Biochemist: The target is the LicD/FKTN/FKRP nucleotidyltransferase domain-containing protein from Dibothriocephalus latus.

Target sequence, possibly a single domain: MGAPGTNQMPWEPQHSARQMRTQWQLFSIFEDVMEELHLSDKWMIWGGSLVGSFRHHDNIPWDDDLDILVDSKVRRKLWRKMRKLAPEIIIRANGRRDKIHAKLIEPSNTLRDVEGSRQLHPYGYGWPFLDIGYYSTNATHLQELA

Starting minibinder sequence: GSSERVYSVFERVTVNFDEDDDEFERRRKIYVFAQFLLFQFFEKFPVRGAALKMQRISPNLVRVIFFGGNVISTVLLELR

In silico complex, binder last:
């Protein structure tokens, strides 16, 4: 599946070079935020068994099947910090998940290979984005709240 | 009784960077490598999914922990 809202051929890479850079920048910023908040132990990456099954030892973009899960108890702390990063980095609620995306690309700029996030219609957020899910812990197990 | 035995595995691996890699590229390479390790984890253990956690131990040492089923796999990445 190609980038949302673009016309691309089936054999083209899913992400352009600058879209891949944007996505890795978002992840880097998220990681830095959690470290600054002393919350590095309150998030994890979750992946299904098909993650990377067709790639060996190659550079790969952030896989769509990887989720970021954050302890639900720290959502408010995350939001407080992330809101200060607007408009360069934007956090939006969507259902029981949050979307973290880059500055929105001007609609008049129709280039595919552009840094930033492009508004997804009819949604209130842009792409690329980080999809943040939340979990809670009780005595013996992990449960995602979504 | 409970069959909740934990199987632990431990490895040490070196990650080399190019001389002109900046901090952004080094971070990206570490996570790309971690995704490769997750793939190897699924090849070794019959689990449907796993958690991946990274911990910076020192400037040159990163611990990557994989949790899936009743398996914990720890890989120490020595950064060079």
């Amino acid at each position: 599946m190609g980038a949302p809202g673009t016309n691309q051929m089936p054999w083209e890479p899913q992400h352009s070079a600058r879209q891949m850079r944007t996505q890795w920048q978002l992840f880097s910023i998220f990681e830095d935020v959690m470290e600054e908040l002393h919350l590095s132990d309150k998030w994890m990456i979750w992946g299904g068994s098909l993650v990377g099954s067709f790639r060996h030892h190659d550079n790969i973009p952030w896989d769509d099947d990887l989720d970021i899960l954050v302890d639900s108890k720290v959502r408010r702390k995350l939001w407080r910090k992330m809101r200060k990063l607007a408009p360069e980095i934007i956090i939006r609620a969507n259902g029981r998940r949050d979307k973290i995306h880059a500055k929105l690309i001007e609609p008049s700029n129709t280039l595919r290979d552009v840094e930033g996030s492009r508004q997804l219609h009819p949604y209130g957020y842009g792409w690329p984005f980080l999809d943040i899910g939340y979990y809670s812990t009780n005595a013996t197990h992990l449960q995602e709240l979504a | 009784g409970s069959s909740e035995r934990v199987y632990s595995v431990f490895e040490r691996v070196t990650v080399n960077f190019d001389e002109d890699d900046d901090e952004f590229e080094r971070r990206r390479k570490i996570y790309v490598f971690a995704q490769f390790l997750l793939f190897q984890f699924f090849e070794k253990f019959p689990v449907r999914g796993a958690a991946l956690k990274m911990q910076r131990i020192s400037p040159n040492l990163v611990r990557v922990i994989f949790f899936g089923g009743n398996v914990i796999s720890t890989v120490l990445l020595e950064l060079r």

Structural biologist: Nothing here is measured; structures and outcomes alike are predictions.

Biochemist: The first step changes the binder's Gln35 to Met and Phe67 to Ile. Is that a better binder than the start?

Structural biologist: Yes, it is predicted to be better. In the binder's first helix, Gln35 rests against target Leu66, while Met35 also reaches target Ile45, Ile60 and Trp62. A flexible, nonpolar chain plausibly suits that hydrophobic patch. In the third strand, Phe67 has no lasting contact and Ile67 only grazes target Trp46. Methionine looks the likelier cause, but the edits are not tested separately. Both enter the reference, the best design so far, on which each step builds.

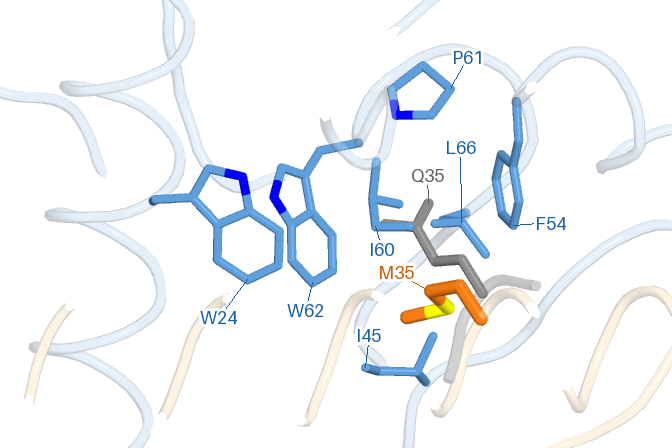
Binder Gln35 to Met near target Ile45, Ile60, Trp62 and Leu66, with the old side chain gray, the new one orange and target residues blue. These views use one predicted model apiece and draw its polar contacts as dashes; the text goes by what most predictions agree on, which may be fewer bonds.

Biochemist: What is Phe42 to Gln likely to do to binding?

Structural biologist: It is predicted to enhance it. Phe42, in the same helix, lies against the target loop at Gly47, Gly48, Ser49 and Val51. Glutamine instead hydrogen-bonds to the backbone of target Gly47, Gly48 and Leu50, suggesting that this loop rewards a polar partner. Binder Leu38, Phe39 and Gln42 also settle against that leucine, while binder Met35 trades target Ile45 for Trp24. The edit joins the reference.

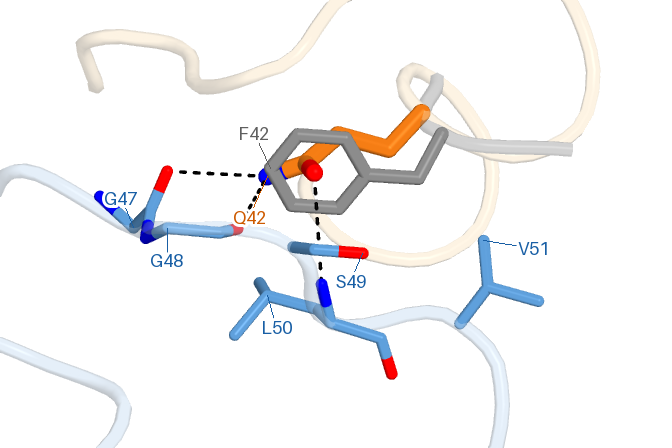
Binder Phe42 to Gln beside the target loop from Gly47 to Val51.

Biochemist: Do Phe36 to Met and Leu38 to Phe strengthen binding?

Structural biologist: No, predicted binding gets weaker, so the reference stands. Helix position 36 goes from brushing target Phe54 to resting on target His57. Phe38 keeps leucine's contact with target Leu50 and adds target Gly47 and Leu66. These added contacts do not explain the decline, and neither edit can be singled out.

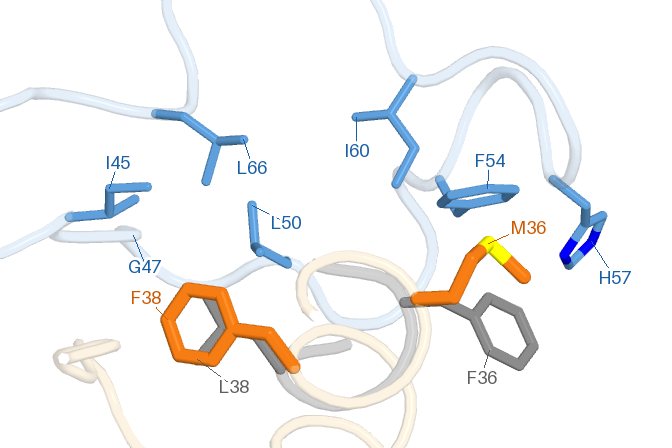
Binder Leu38 to Phe and Phe36 to Met, with target Gly47, Leu50, Phe54, His57 and Leu66.

Biochemist: What would you expect from Met35 to Tyr with Phe36 to Leu?

Structural biologist: I would expect weaker binding, so neither is kept. Tyr35 retains target Ile60 and Leu66 and adds Pro61, but loses methionine's contacts with target Trp24 and Trp62. Leu36 only skims target His57, and binder Val32 shifts from target Trp24 to Asn59. A rigid ring may fit this patch less well than methionine, though the second edit could contribute.

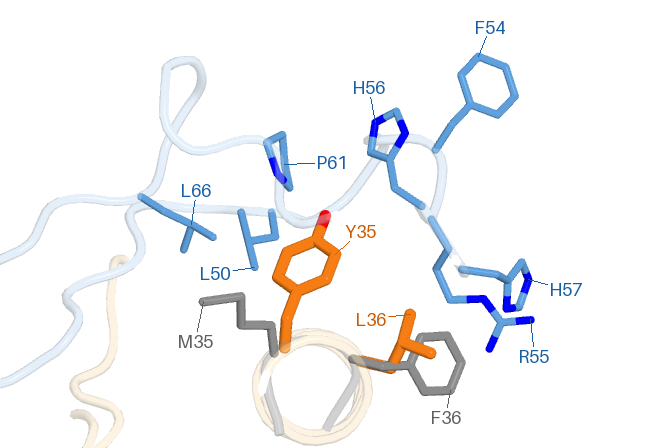
Binder Met35 to Tyr and Phe36 to Leu, with target Phe54, His57, Pro61 and Leu66.

Biochemist: How is binding affected by Ala51 to Gly?

Structural biologist: Hardly at all in the predictions, so the reference keeps alanine. In the binder's second strand, Ala51 sits against target Met44 and Trp46, which glycine only brushes. Binder Lys53 picks up contact with that methionine, perhaps offsetting the lost methyl group.

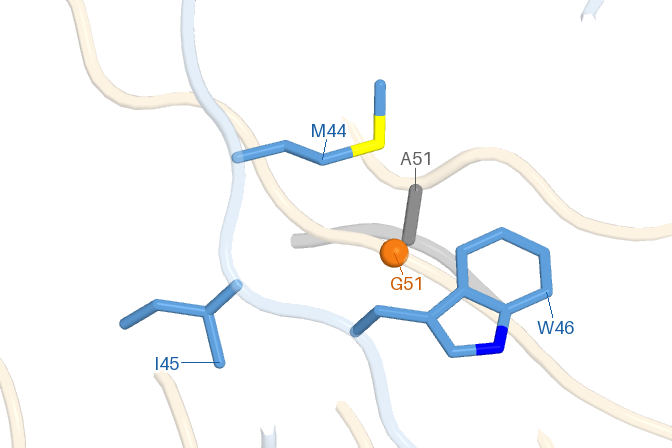
Binder Ala51 to Gly opposite target Met44, Ile45 and Trp46.

Biochemist: Is the version with Glu25 to Lys and Leu52 to Phe better than the reference?

Structural biologist: No, it is predicted to be a far poorer binder and is dropped. In the helix, Glu25 grazes target Arg21, while Lys25 has no stable partner. On the strand, Phe52 retains leucine's packing and backbone hydrogen bond with target Ile45. Elsewhere, binder Met35 loses target Trp24, and binder Gln42 loses its bond to target Gly48 and its packing against Leu50. The larger ring may displace the helix, or the lysine may repel the arginine.

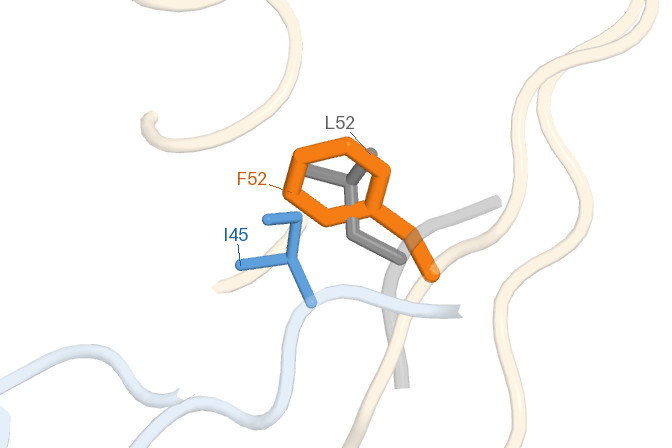
Binder Leu52 to Phe beside target Ile45.

Biochemist: What are Arg28 to Ala and Val32 to Leu likely to do?

Structural biologist: They are predicted to diminish binding sharply, so both are discarded. Both helix positions still touch target Trp24, but Leu32 lacks valine's contact with target Ile60. Binder Phe24 and Met35 also lose that tryptophan. Packing around its broad ring seems disturbed, and a new salt bridge from binder Asp22 to target Arg21 does not rescue the design.

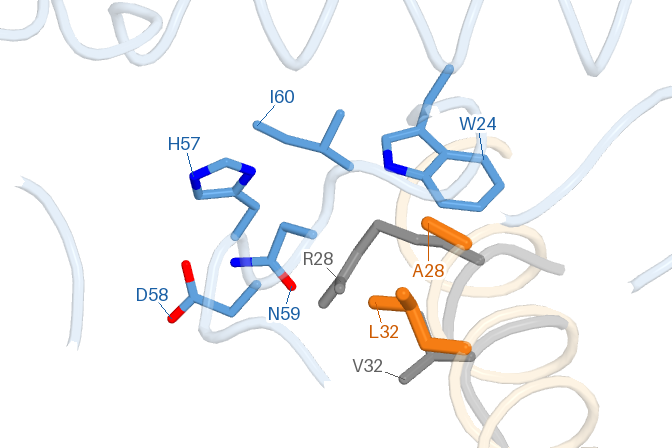
Binder Val32 to Leu and Arg28 to Ala, with target Trp24 and the loop from His57 to Ile60.

Biochemist: Does Phe24 to Gln strengthen binding?

Structural biologist: No, modelled binding weakens, and phenylalanine stays. Its ring lies across Arg21, Trp24 and Gln25 of a target helix. Glutamine keeps target Gln25 and hydrogen-bonds to the backbone of target Arg21, but leaves the tryptophan. Nonpolar coverage appears to be worth more here than that hydrogen bond.

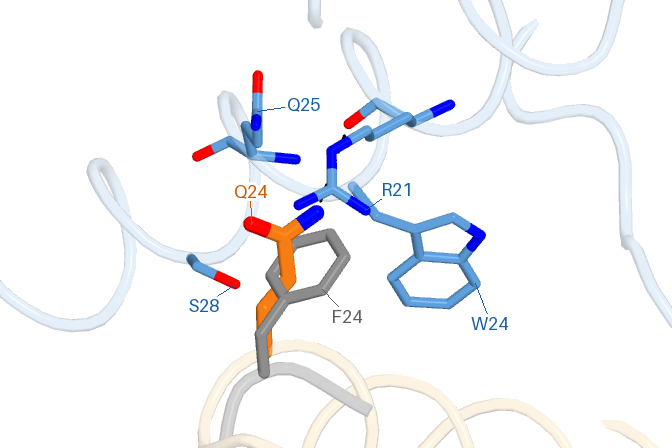
Binder Phe24 to Gln near target Arg21, Trp24, Gln25 and Ser28.

Biochemist: What would you expect Ala50 to Ile to do, if anything?

Structural biologist: I would expect it to weaken binding greatly, so it is set aside. This strand position keeps its backbone hydrogen bond with target Gly47. However, binder Gln42 loses its own bond to that glycine, and binder Lys53 loses its bond to target Asp41. A bulky, branched side chain probably crowds the spot where the binder's strand and helix meet the target loop.

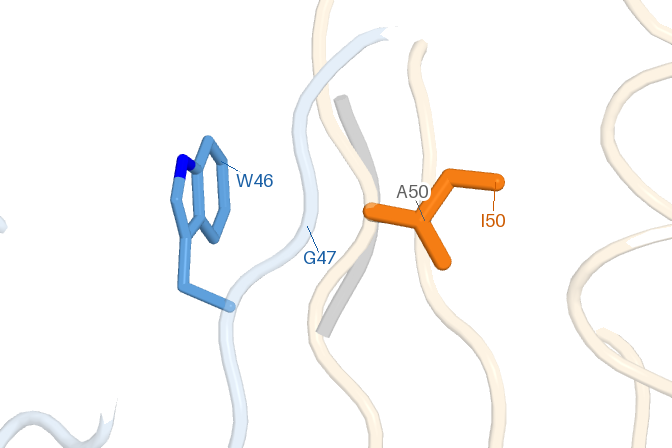
Binder Ala50 to Ile beside target Trp46 and Gly47.

Biochemist: How does Lys53 to Ala affect binding?

Structural biologist: Very negatively, by prediction, so lysine remains. Lys53 reaches from the second strand to hydrogen-bond with the backbone of target Asp41. Alanine's methyl group cannot do that and merely grazes target Met44. Binder Met35 also loses target Ile60, so the lysine may help seat the binder as a whole.

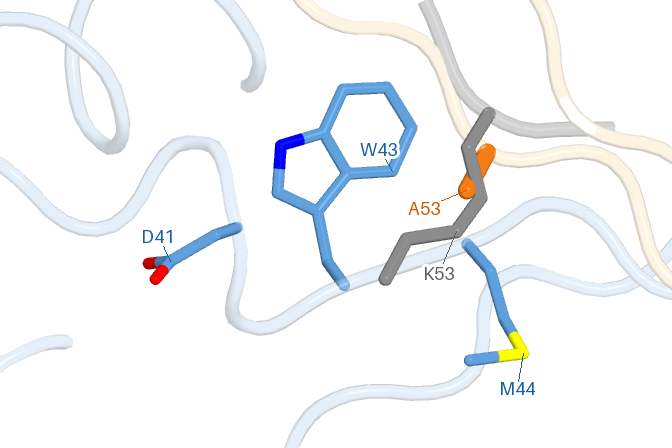
Binder Lys53 to Ala with target Asp41, Trp43 and Met44.

Biochemist: Does a step with Gln42 to Tyr and Arg48 to Phe give a better binder?

Structural biologist: No, it is predicted to give a much poorer one, and the reference is unchanged. Tyr42 keeps the hydrogen bond to target Gly47 but loses those to Gly48 and Leu50, and binder Leu38 and Phe39 also come off that leucine. In the binder's loop, Phe48 preserves arginine's backbone pairing with target Ser49. Tyrosine may be too large to reproduce the amide's bonding, although removing the arginine could also matter.

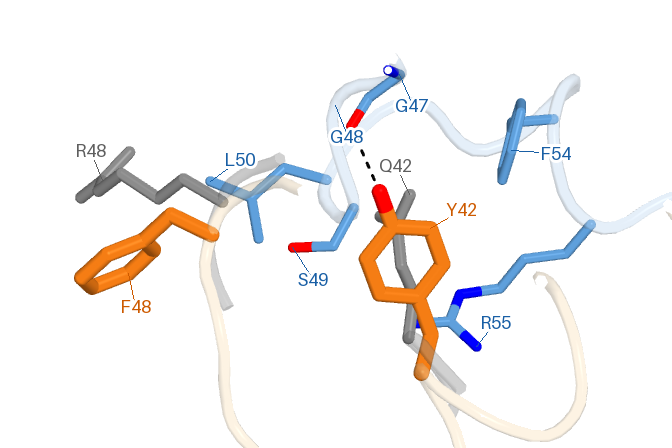
Binder Gln42 to Tyr and Arg48 to Phe, with target Gly47, Gly48, Ser49 and Leu50.

Biochemist: What is the likely effect of Arg27 to Tyr with Phe39 to Asn?

Structural biologist: Predicted binding diminishes, so neither helix edit is retained. Arg27 forms salt bridges with target Glu31 and Asp32. Tyrosine hydrogen-bonds to that glutamate and lies against target Trp24, Phe27 and Ser28, but offers no positive charge. Asn39 only skims target Leu50 and Val51, whereas phenylalanine packs against target Leu50 and Phe54. Lost charge pairing and lost hydrophobic contact are both plausible causes.

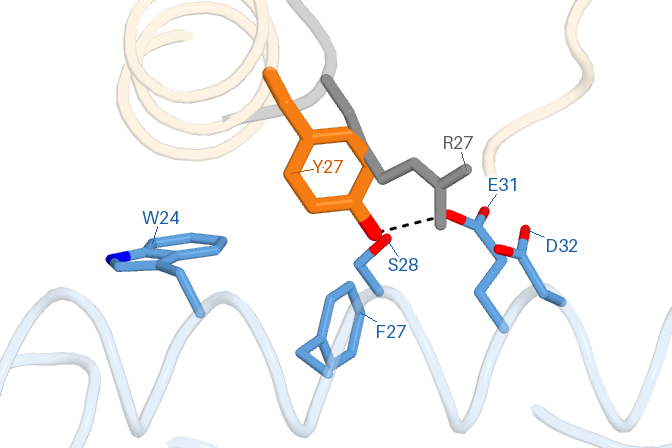
Binder Arg27 to Tyr with target Trp24, Phe27, Ser28, Glu31 and Asp32.

Biochemist: Do Met35 to Phe and Gln42 to Glu strengthen binding?

Structural biologist: No, computed binding gets far weaker, and both are dropped. Phe35 gains target Ile45 and Phe54 but, like tyrosine, loses target Trp24 and Trp62. Glu42 keeps only the hydrogen bond to target Leu50. Charged glutamate cannot donate hydrogen bonds to backbone carbonyls as glutamine can, which may explain the lost bonds to target Gly47 and Gly48. Each edit's share of the decline is unknown.

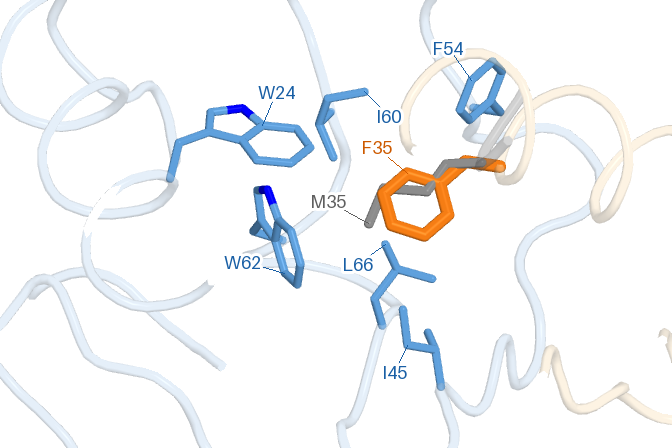
Binder Met35 to Phe among target Trp24, Ile45, Phe54, Ile60, Trp62 and Leu66.

Biochemist: What do you expect of Tyr31 to Glu with Leu52 to Ile?

Structural biologist: I expect much weaker binding, so the reference holds. From the helix, binder Tyr31 contacts target Trp24, Phe27 and Ile45 and hydrogen-bonds to target Glu31, while binder Leu52 pairs with that isoleucine. The variant cannot be placed reliably, so its contacts are unknown. An acid beside the target's glutamate could be repelled, and isoleucine's branching could disturb the strand's packing, but both are conjectures.

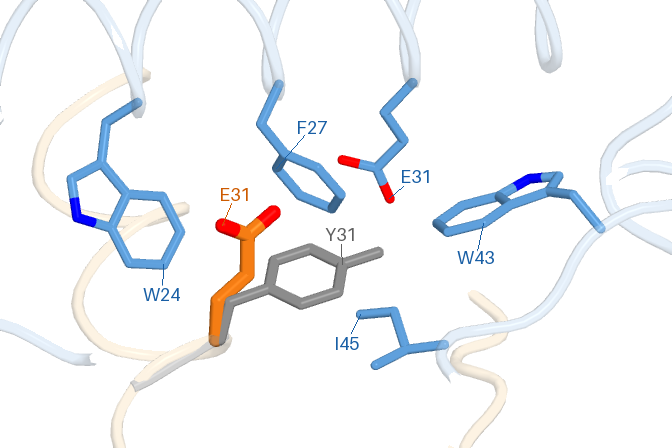
Binder Tyr31 to Glu, overlaid on the reference pose, near target Trp24, Phe27, Glu31 and Ile45.

Biochemist: How is binding affected by Tyr31 to Lys and Phe39 to Val?

Structural biologist: Negatively, the predictions say, so neither is carried forward. Lys31 forms a salt bridge with target Glu31 and still touches target Trp24 and Phe27, but loses Ile45. Val39 keeps target Leu50 without reaching Phe54, and binder Met35 exchanges target Leu66 for Phe27. The new charge pair apparently fails to make up for the lost aromatic packing.

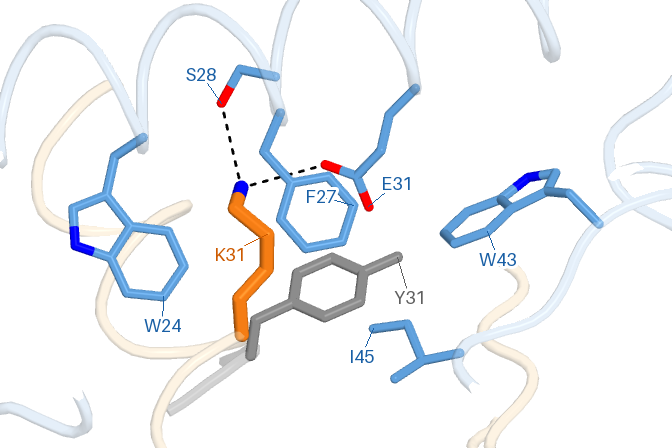
Binder Tyr31 to Lys near target Trp24, Phe27, Ser28, Glu31 and Ile45.

Biochemist: Is the version with Phe24 to Leu and Phe39 to Tyr better than the reference?

Structural biologist: No, they are predicted to be on par, and the reference stays. Leu24 preserves the contacts with target Arg21, Trp24 and Gln25, consistent with a preference for nonpolar bulk. Tyr39 keeps target Leu50 and Phe54, adds Ile60 and Leu66, and hydrogen-bonds to target Asp63. Binder Met35, however, loses target Trp24 and Ile60, so gains and losses may cancel.

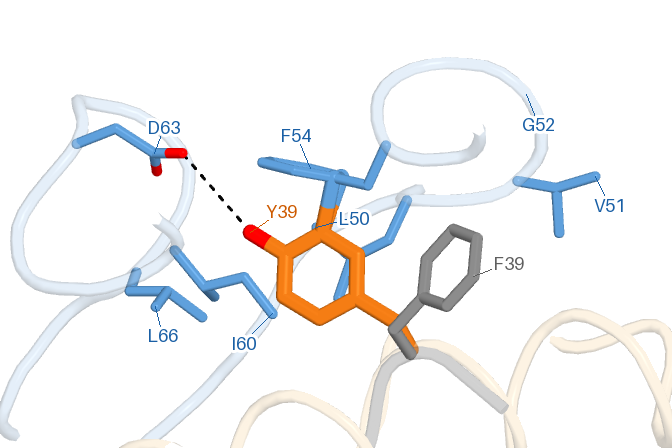
Binder Phe39 to Tyr with target Leu50, Phe54, Ile60, Asp63 and Leu66.

Biochemist: Which design is best overall?

Structural biologist: The one carrying Gln35 to Met, Phe42 to Gln and Phe67 to Ile. It is predicted to bind far better than the start, with a confidently modelled interface.

Its sequence: GSSERVYSVFERVTVNFDEDDDEFERRRKIYVFAMFLLFQFQEKFPVRGAALKMQRISPNLVRVIFIGGNVISTVLLELR

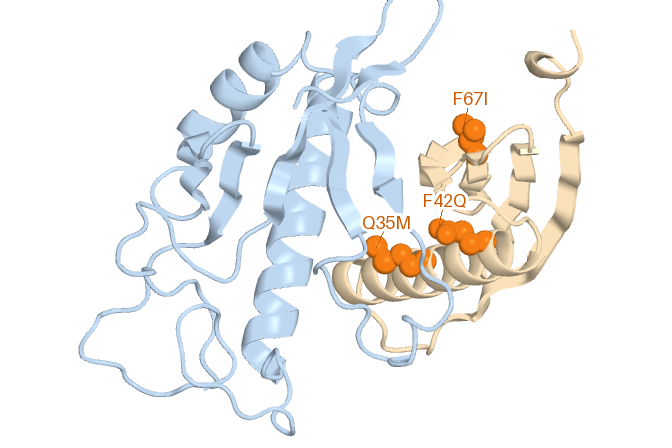
The whole final complex, with the target pale blue, the binder pale orange and side chains that differ from the start as orange spheres.

Biochemist: What does this target want from a binder?

Structural biologist: The predictions favor a helix that covers target Trp24 and the nearby hydrophobic surface. On the binder, that means a nonpolar residue at 24, tyrosine at 31, flexible methionine at 35 and an aromatic ring at 39, supported by Arg28, Val32 and Leu38. They also favor binder Arg27 facing target Glu31 and Asp32, and a neutral amide at binder position 42 to bond with the target loop's backbone. Alongside, the binder's second strand pairs with the target backbone through a small Ala50 and Leu52, while Lys53 reaches target Asp41.

The clearest things to avoid in the binder are glutamine at 24, branched bulk at 50 and trimming Lys53 to alanine. Rings at 35, 38 or 52, charges at 31, and tyrosine or glutamate at 42 also look unfavorable, though that evidence comes from paired edits. Throughout, the predictions favor preserving this network over adding contacts at its expense.